# Designing a minibinder for a Bacteroidota plasmid stabilization protein

The target is a plasmid stabilization protein from Bacteroidota: MKIKPFSTELSDEAEADFDKSYEFYYQDSPKVADTLFIRINLSFENIKQNPKSFPVAHKDVRKYVVKKFPFVIYYRIVDAVIQVAAIFHTSRNSEIWDERI

The starting minibinder is: MSFLAEGRPALDRAAEEAVRELRGRADLDSEEGWALVREVVYRHAKRVMPELTEANFPGIAAIVALVLSGLEPTEDDWRAASRFARRREAANQ

All structures and binding outcomes here come from computation, and none has been measured.

## Round 1: P58H and A62E

What happens when the binder's helix 3 takes P58H and A62E?

The pair comes out behind the starting design in the prediction and is dropped. Neither version can be placed reliably on the target, so contacts cannot explain the difference.

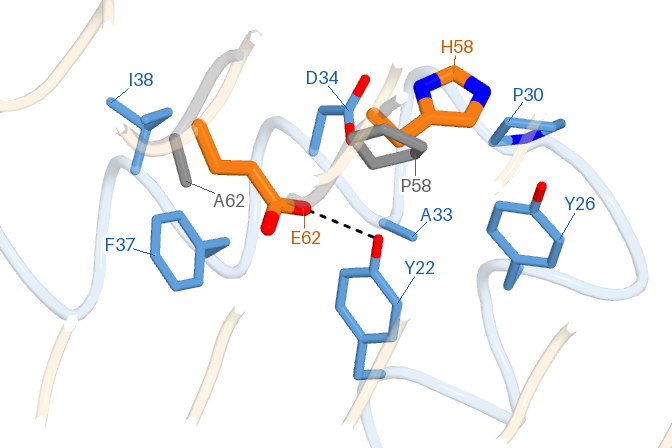
P58H and A62E near target Y22, D34, F37 and I38, with the old binder laid onto the new pose (old side chains gray, new ones orange, target residues blue). Throughout, dashed lines are the polar contacts of just the one model drawn; a bond that most other predictions lack is treated as absent in the text.

## Round 2: A65V

How does A65V, in the same helix, fare?

Computed binding goes up, and this becomes the working design. The binder now takes a definite position, with V65 resting against target I38. Valine's branched, nonpolar side chain probably offers a foothold that alanine is too short to provide.

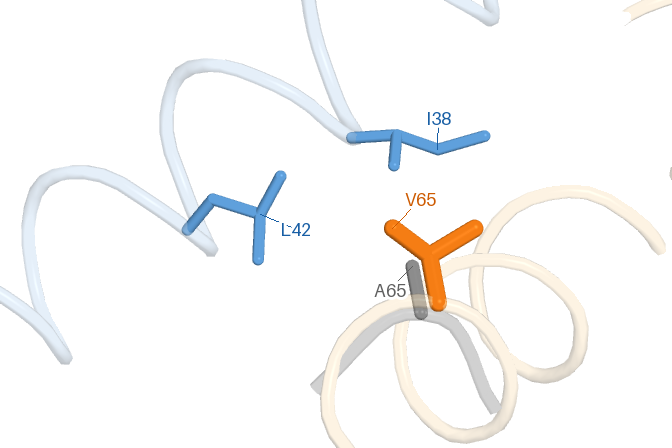
A65V beside target I38 and L42.

## Round 3: E54A

What does the loop swap E54A do?

It comes out ahead in the prediction and is kept. Binder E54 has no consistent partner, and A54 only grazes target Y26, so the benefit may be indirect. Binder W34, A61 and L71 now meet target R39, I38 and E45, respectively, while polar links from binder D29 and R88 disappear.

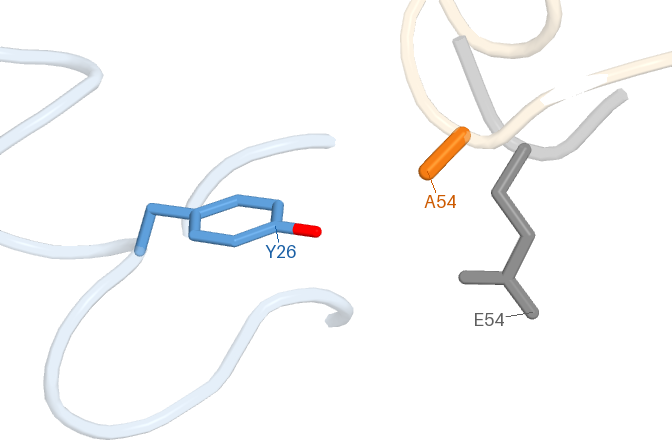
E54A beside target Y26.

## Round 4: A54Y and L66Y

What if tyrosines enter the loop and helix 3, through A54Y and L66Y?

Computed binding goes down sharply, and both are discarded. In the working design, L66 leans on target E45 and A54 skims target Y26; the variant has no dependable placement. The rings may be too bulky, though their effects cannot be separated.

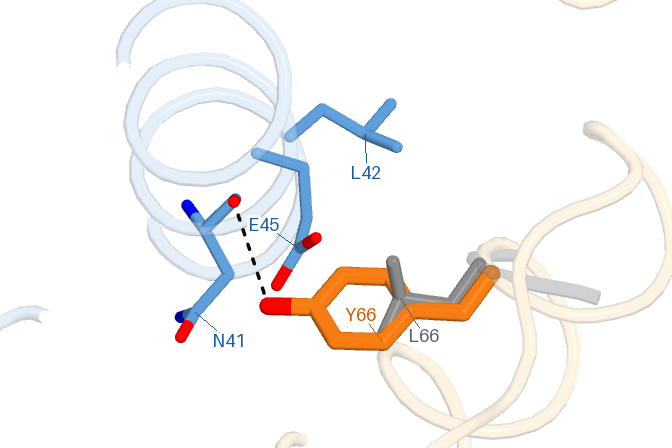
L66Y with target N41, L42 and E45.

## Round 5: A54E and A62E

How does the working design respond to A54E and A62E?

The variant falls far behind in the prediction and is set aside. It no longer docks convincingly, although the round 2 design does with E54 present, which points to A62E. Binder A62 lies against target F37 and I38, where burying a charge is probably costly.

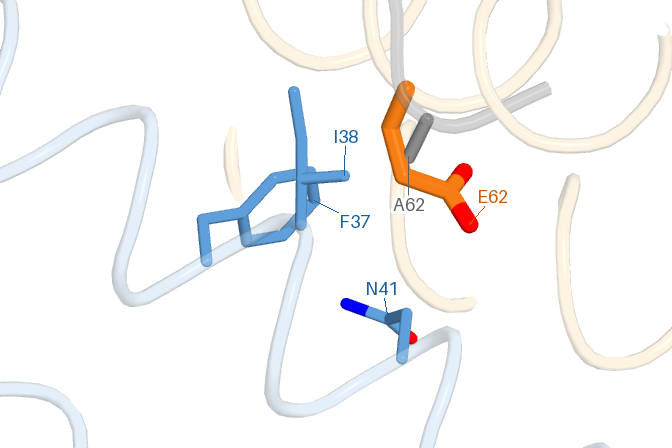
A62E with target F37, I38 and N41.

## Round 6: R88L

What comes of R88L in helix 4?

Computed binding drops steeply, so arginine stays. Binder R88 lies along target Y22 and forms a salt bridge with target E23, whereas the leucine variant finds no settled position. Arginine's reach and positive charge, both missing from leucine, likely help locate the binder.

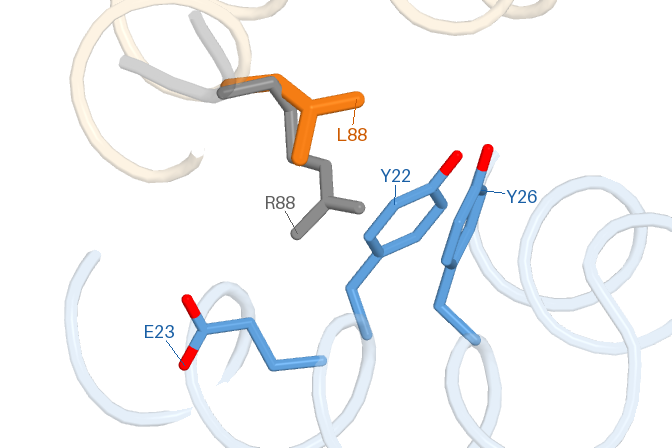
R88L near target Y22, E23 and Y26.

## Round 7: P58K and G70A

Where do P58K in helix 3 and G70A in a loop leave the design?

They leave it far behind in the prediction, and neither is kept. Binder P58 fits against target D34 and F37, while G70 has no regular contact; after the swaps, the binder's placement is uncertain. Losing proline's compact ring or glycine's backbone freedom could each be responsible.

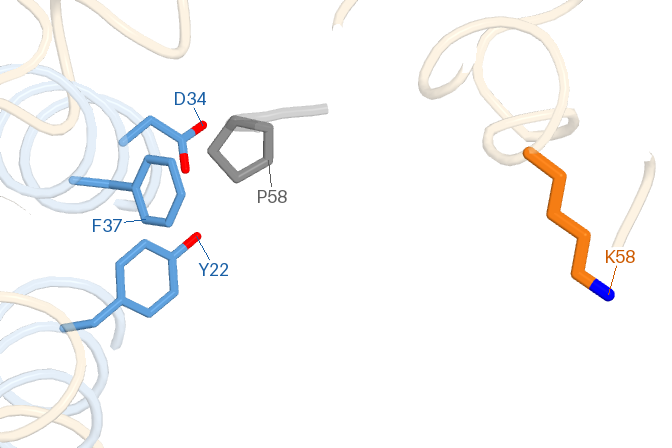
P58K near target Y22, D34 and F37, with the variant laid onto the earlier design's pose.

## Round 8: A54T and L71K

What is the effect of the loop swaps A54T and L71K?

Computed binding goes down, leaving the working design unchanged. Binder T54 only brushes target Y22 and Y26. Binder K71 retains leucine's contact with target E45 but loses Q49, and binder R38 loses its hydrogen bond to target T35. These losses may explain the decline, but neither swap is tested alone.

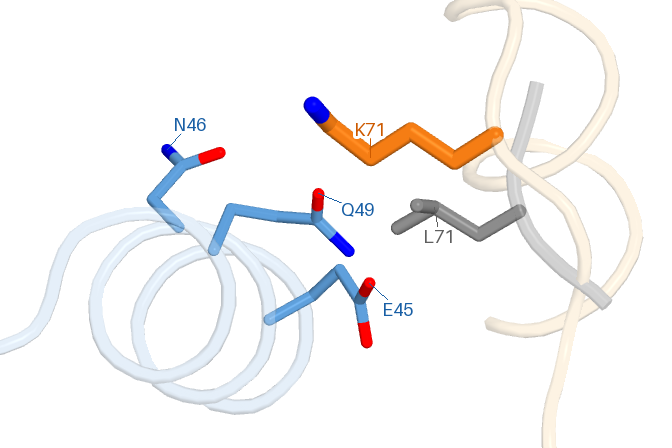
L71K with target E45, N46 and Q49.

## Round 9: A80L

How does A80L in helix 4 compare?

It comes out about level in the prediction and is not adopted. Unlike alanine, L80 reaches target T8 and F44, while binder F57 and A62 pick up target D34 and N41, respectively. Added contact does not always improve computed binding.

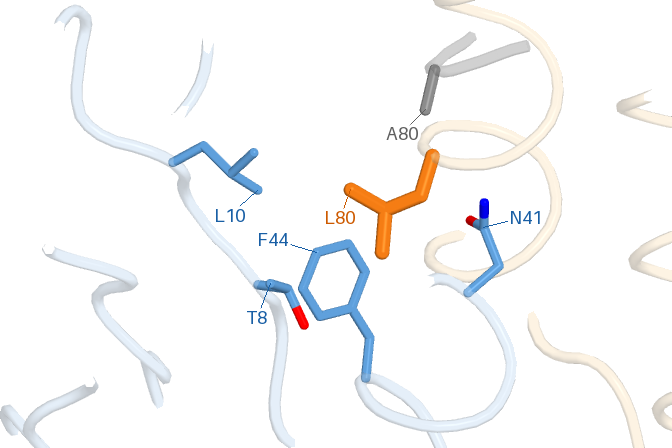
A80L among target T8, L10, N41 and F44.

## Round 10: A62L

What happens with A62L in helix 3?

Computed binding rises, and L62 joins the working design. Leucine keeps alanine's contacts with target F37 and I38 and extends to N41. This largely nonpolar patch seems to welcome extra hydrocarbon where it disfavors glutamate. Among other shifts, binder R88 trades its salt bridge with target E23 for one with D34 and hydrogen bonds to target Y22.

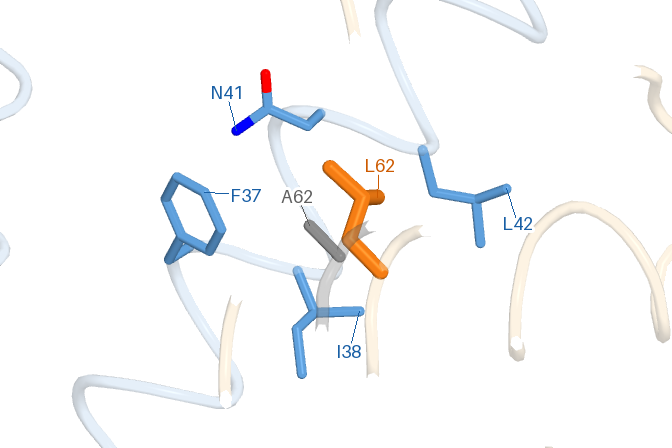
A62L with target F37, I38, N41 and L42.

## Round 11: L71F and A80L

What if L71F is combined with A80L?

The combination comes out ahead in the prediction, and both carry forward. Binder L71 by now contacts only target Q49, whereas F71 spreads across L42, E45 and Q49. Binder L80 again meets target T8 and F44, and salt bridges form from binder R38 to target D34 and from binder D77 to target K48. Round 9 suggests that F71 matters more, but the binder has since changed, so the credit remains uncertain.

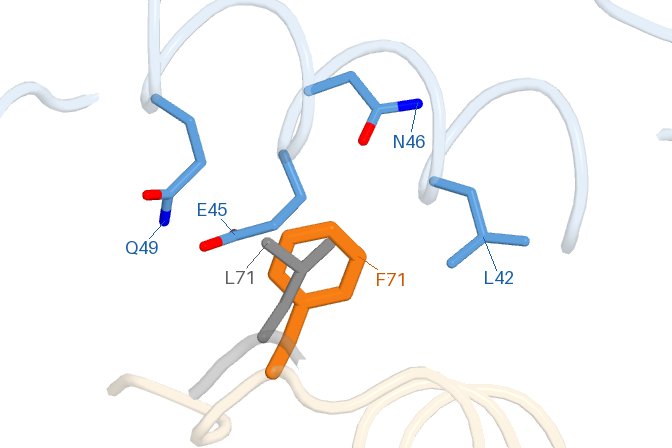
L71F beside target L42, E45, N46 and Q49.

## Round 12: L28D and D76E

How do L28D in a loop and D76E in helix 4 turn out?

They come out behind in the prediction and are dropped. Binder D28 keeps the backbone hydrogen bond to target R39 and adds a salt bridge, while E76 repeats aspartate's contacts with target S7, T8 and K48. Losses elsewhere may outweigh the new bridge: binder F71 leaves target L42, and binder D77 and R79 lose their polar links to target K48 and T8.

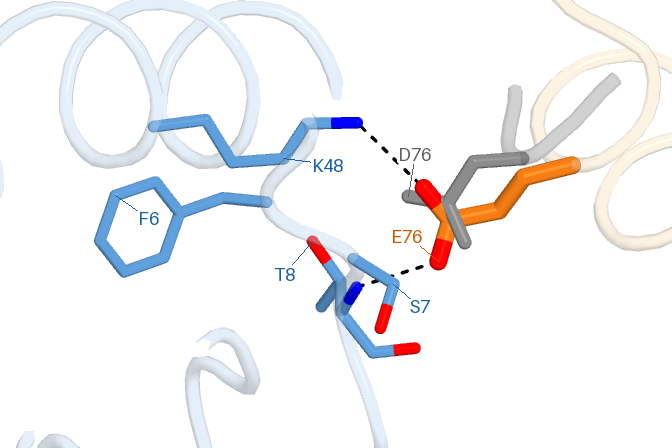
D76E with target F6, S7, T8 and K48.

## Round 13: W34M and F71M

What follows when methionines replace aromatic rings, with W34M in helix 2 and F71M?

Computed binding goes up, and the working design takes both. Binder M34 covers target T35 and I38 as tryptophan does, while M71 makes only glancing contact with target L42, E45, N46 and Q49. Binder D29 gains a backbone hydrogen bond to target K68, but salt bridges to target R39 and K48 vanish. The contacts offer no clear reason for the gain.

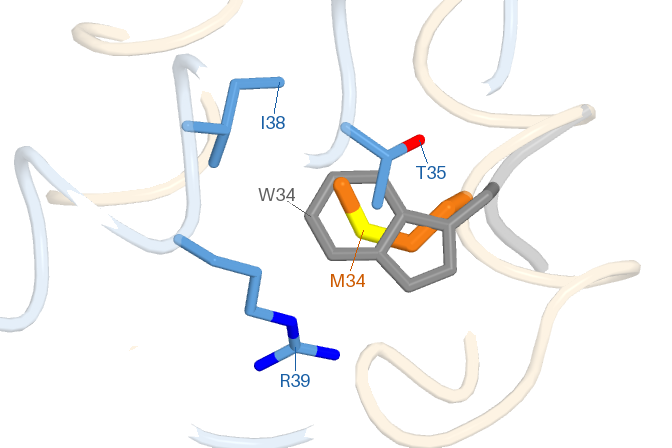
W34M near target T35, I38 and R39.

## Round 14: R38K and V65W

What do R38K in helix 2 and V65W do together?

They send computed binding far down, and neither stays. Binder K38 hydrogen bonds to target T35 and the K31 backbone, but lacks arginine's salt bridge with target D34. Binder W65 keeps target L42 and loses I38, perhaps because the large ring cannot sit where valine does. Either loss could matter.

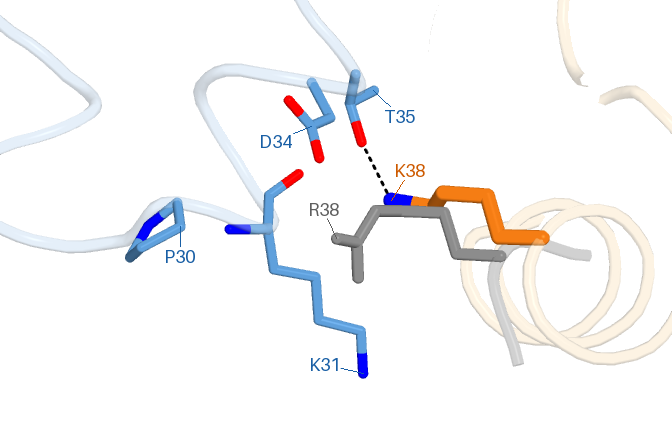
R38K with target P30, K31, D34 and T35.

## Round 15: L62T and V65F

How does helix 3 take L62T with V65F?

The variant lands far behind in the prediction and is discarded. Binder T62 retains only target N41, giving up F37 and I38, while F65 still reaches target I38 and L42. Binder R38 also parts from target D34. Reduced nonpolar coverage at position 62 is a plausible cause, though phenylalanine's bulk may contribute.

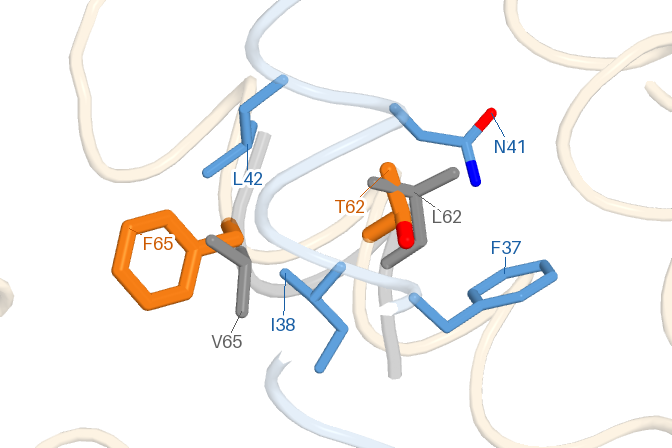
L62T and V65F with target F37, I38, N41 and L42.

## Round 16: R38Y and L80E

What results from R38Y and L80E?

Computed binding falls a long way, so the working design stands. Binder Y38 stays against target K31 and D34, but a hydrogen bond replaces the salt bridge. Binder E80 loses leucine's hold on target T8 and F44. A neutral residue facing an acid and a charged one near an aromatic ring may both be poorer matches.

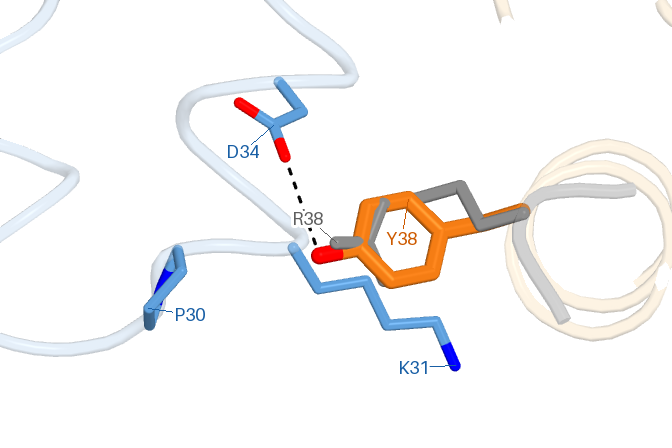
R38Y beside target P30, K31 and D34.

## Round 17: P58E and F84R

What happens when P58E and F84R add charges to helices 3 and 4?

The pair comes out far behind in the prediction and is not kept. Binder E58 still touches target F37 but brings its negative charge close to target D34. Binder R84 keeps target F18 and F37 and bridges to E15 and D19, yet loses Y22. Binder L62 also slips off target F37 and I38. Repulsion and lost nonpolar contact probably outweigh the added salt bridges.

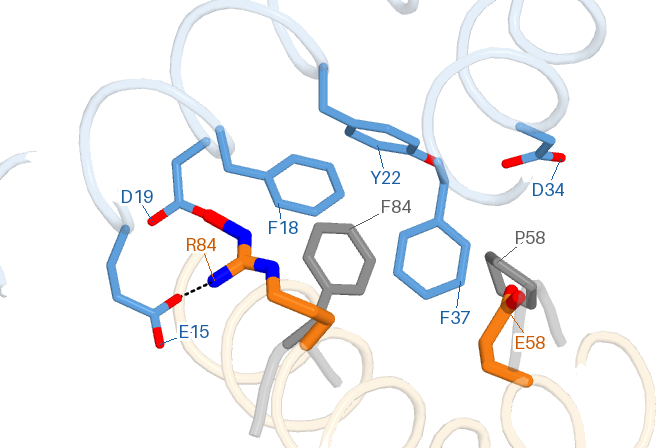
P58E and F84R with target E15, F18, D19, Y22, D34 and F37.

## The resulting design

The best design overall comes from round 13 and is far ahead of the start in the prediction. It carries W34M, E54A, A62L, A65V, L71M and A80L.

Its sequence is: MSFLAEGRPALDRAAEEAVRELRGRADLDSEEGMALVREVVYRHAKRVMPELTAANFPGIALIVVLVLSGMEPTEDDWRLASRFARRREAANQ

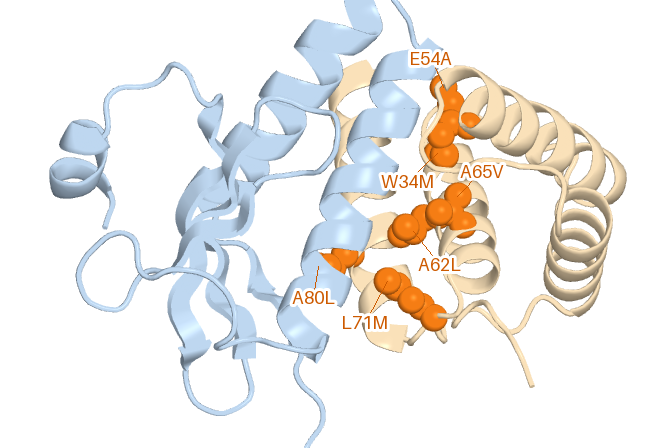
The final complex, with the target pale blue, the binder pale orange and side chains that differ from the start as orange spheres.

## What does this target want from a binder?

The predictions favor nonpolar coverage of target F37, I38 and L42. Binder L62 and V65 supply it, and each improves computed binding as a single swap. Around them, binder M34, P58 and L66 extend the contact, F84 meets target F18, Y22 and F37, and L80 reaches target F44. In the binder's loops, alanine is favored at 54, while methionine at 71 has support only as part of a pair.

Around this core, the modelled interface pairs opposite charges. Binder R38 faces target D34, binder R79, R83, R87 and R88 line the target's acidic E9, E15, D19 and E23, and binder D29 and D76 pair with target K67 and K48.

The predictions disfavor glutamate at binder position 62 and leucine at 88. Paired swaps also suggest, less certainly, avoiding aromatic rings at 65 or 66, threonine at 62, charges at 80 or 84, and replacement of P58 or R38. An added salt bridge does not reliably raise computed binding when nonpolar contacts are lost along with it.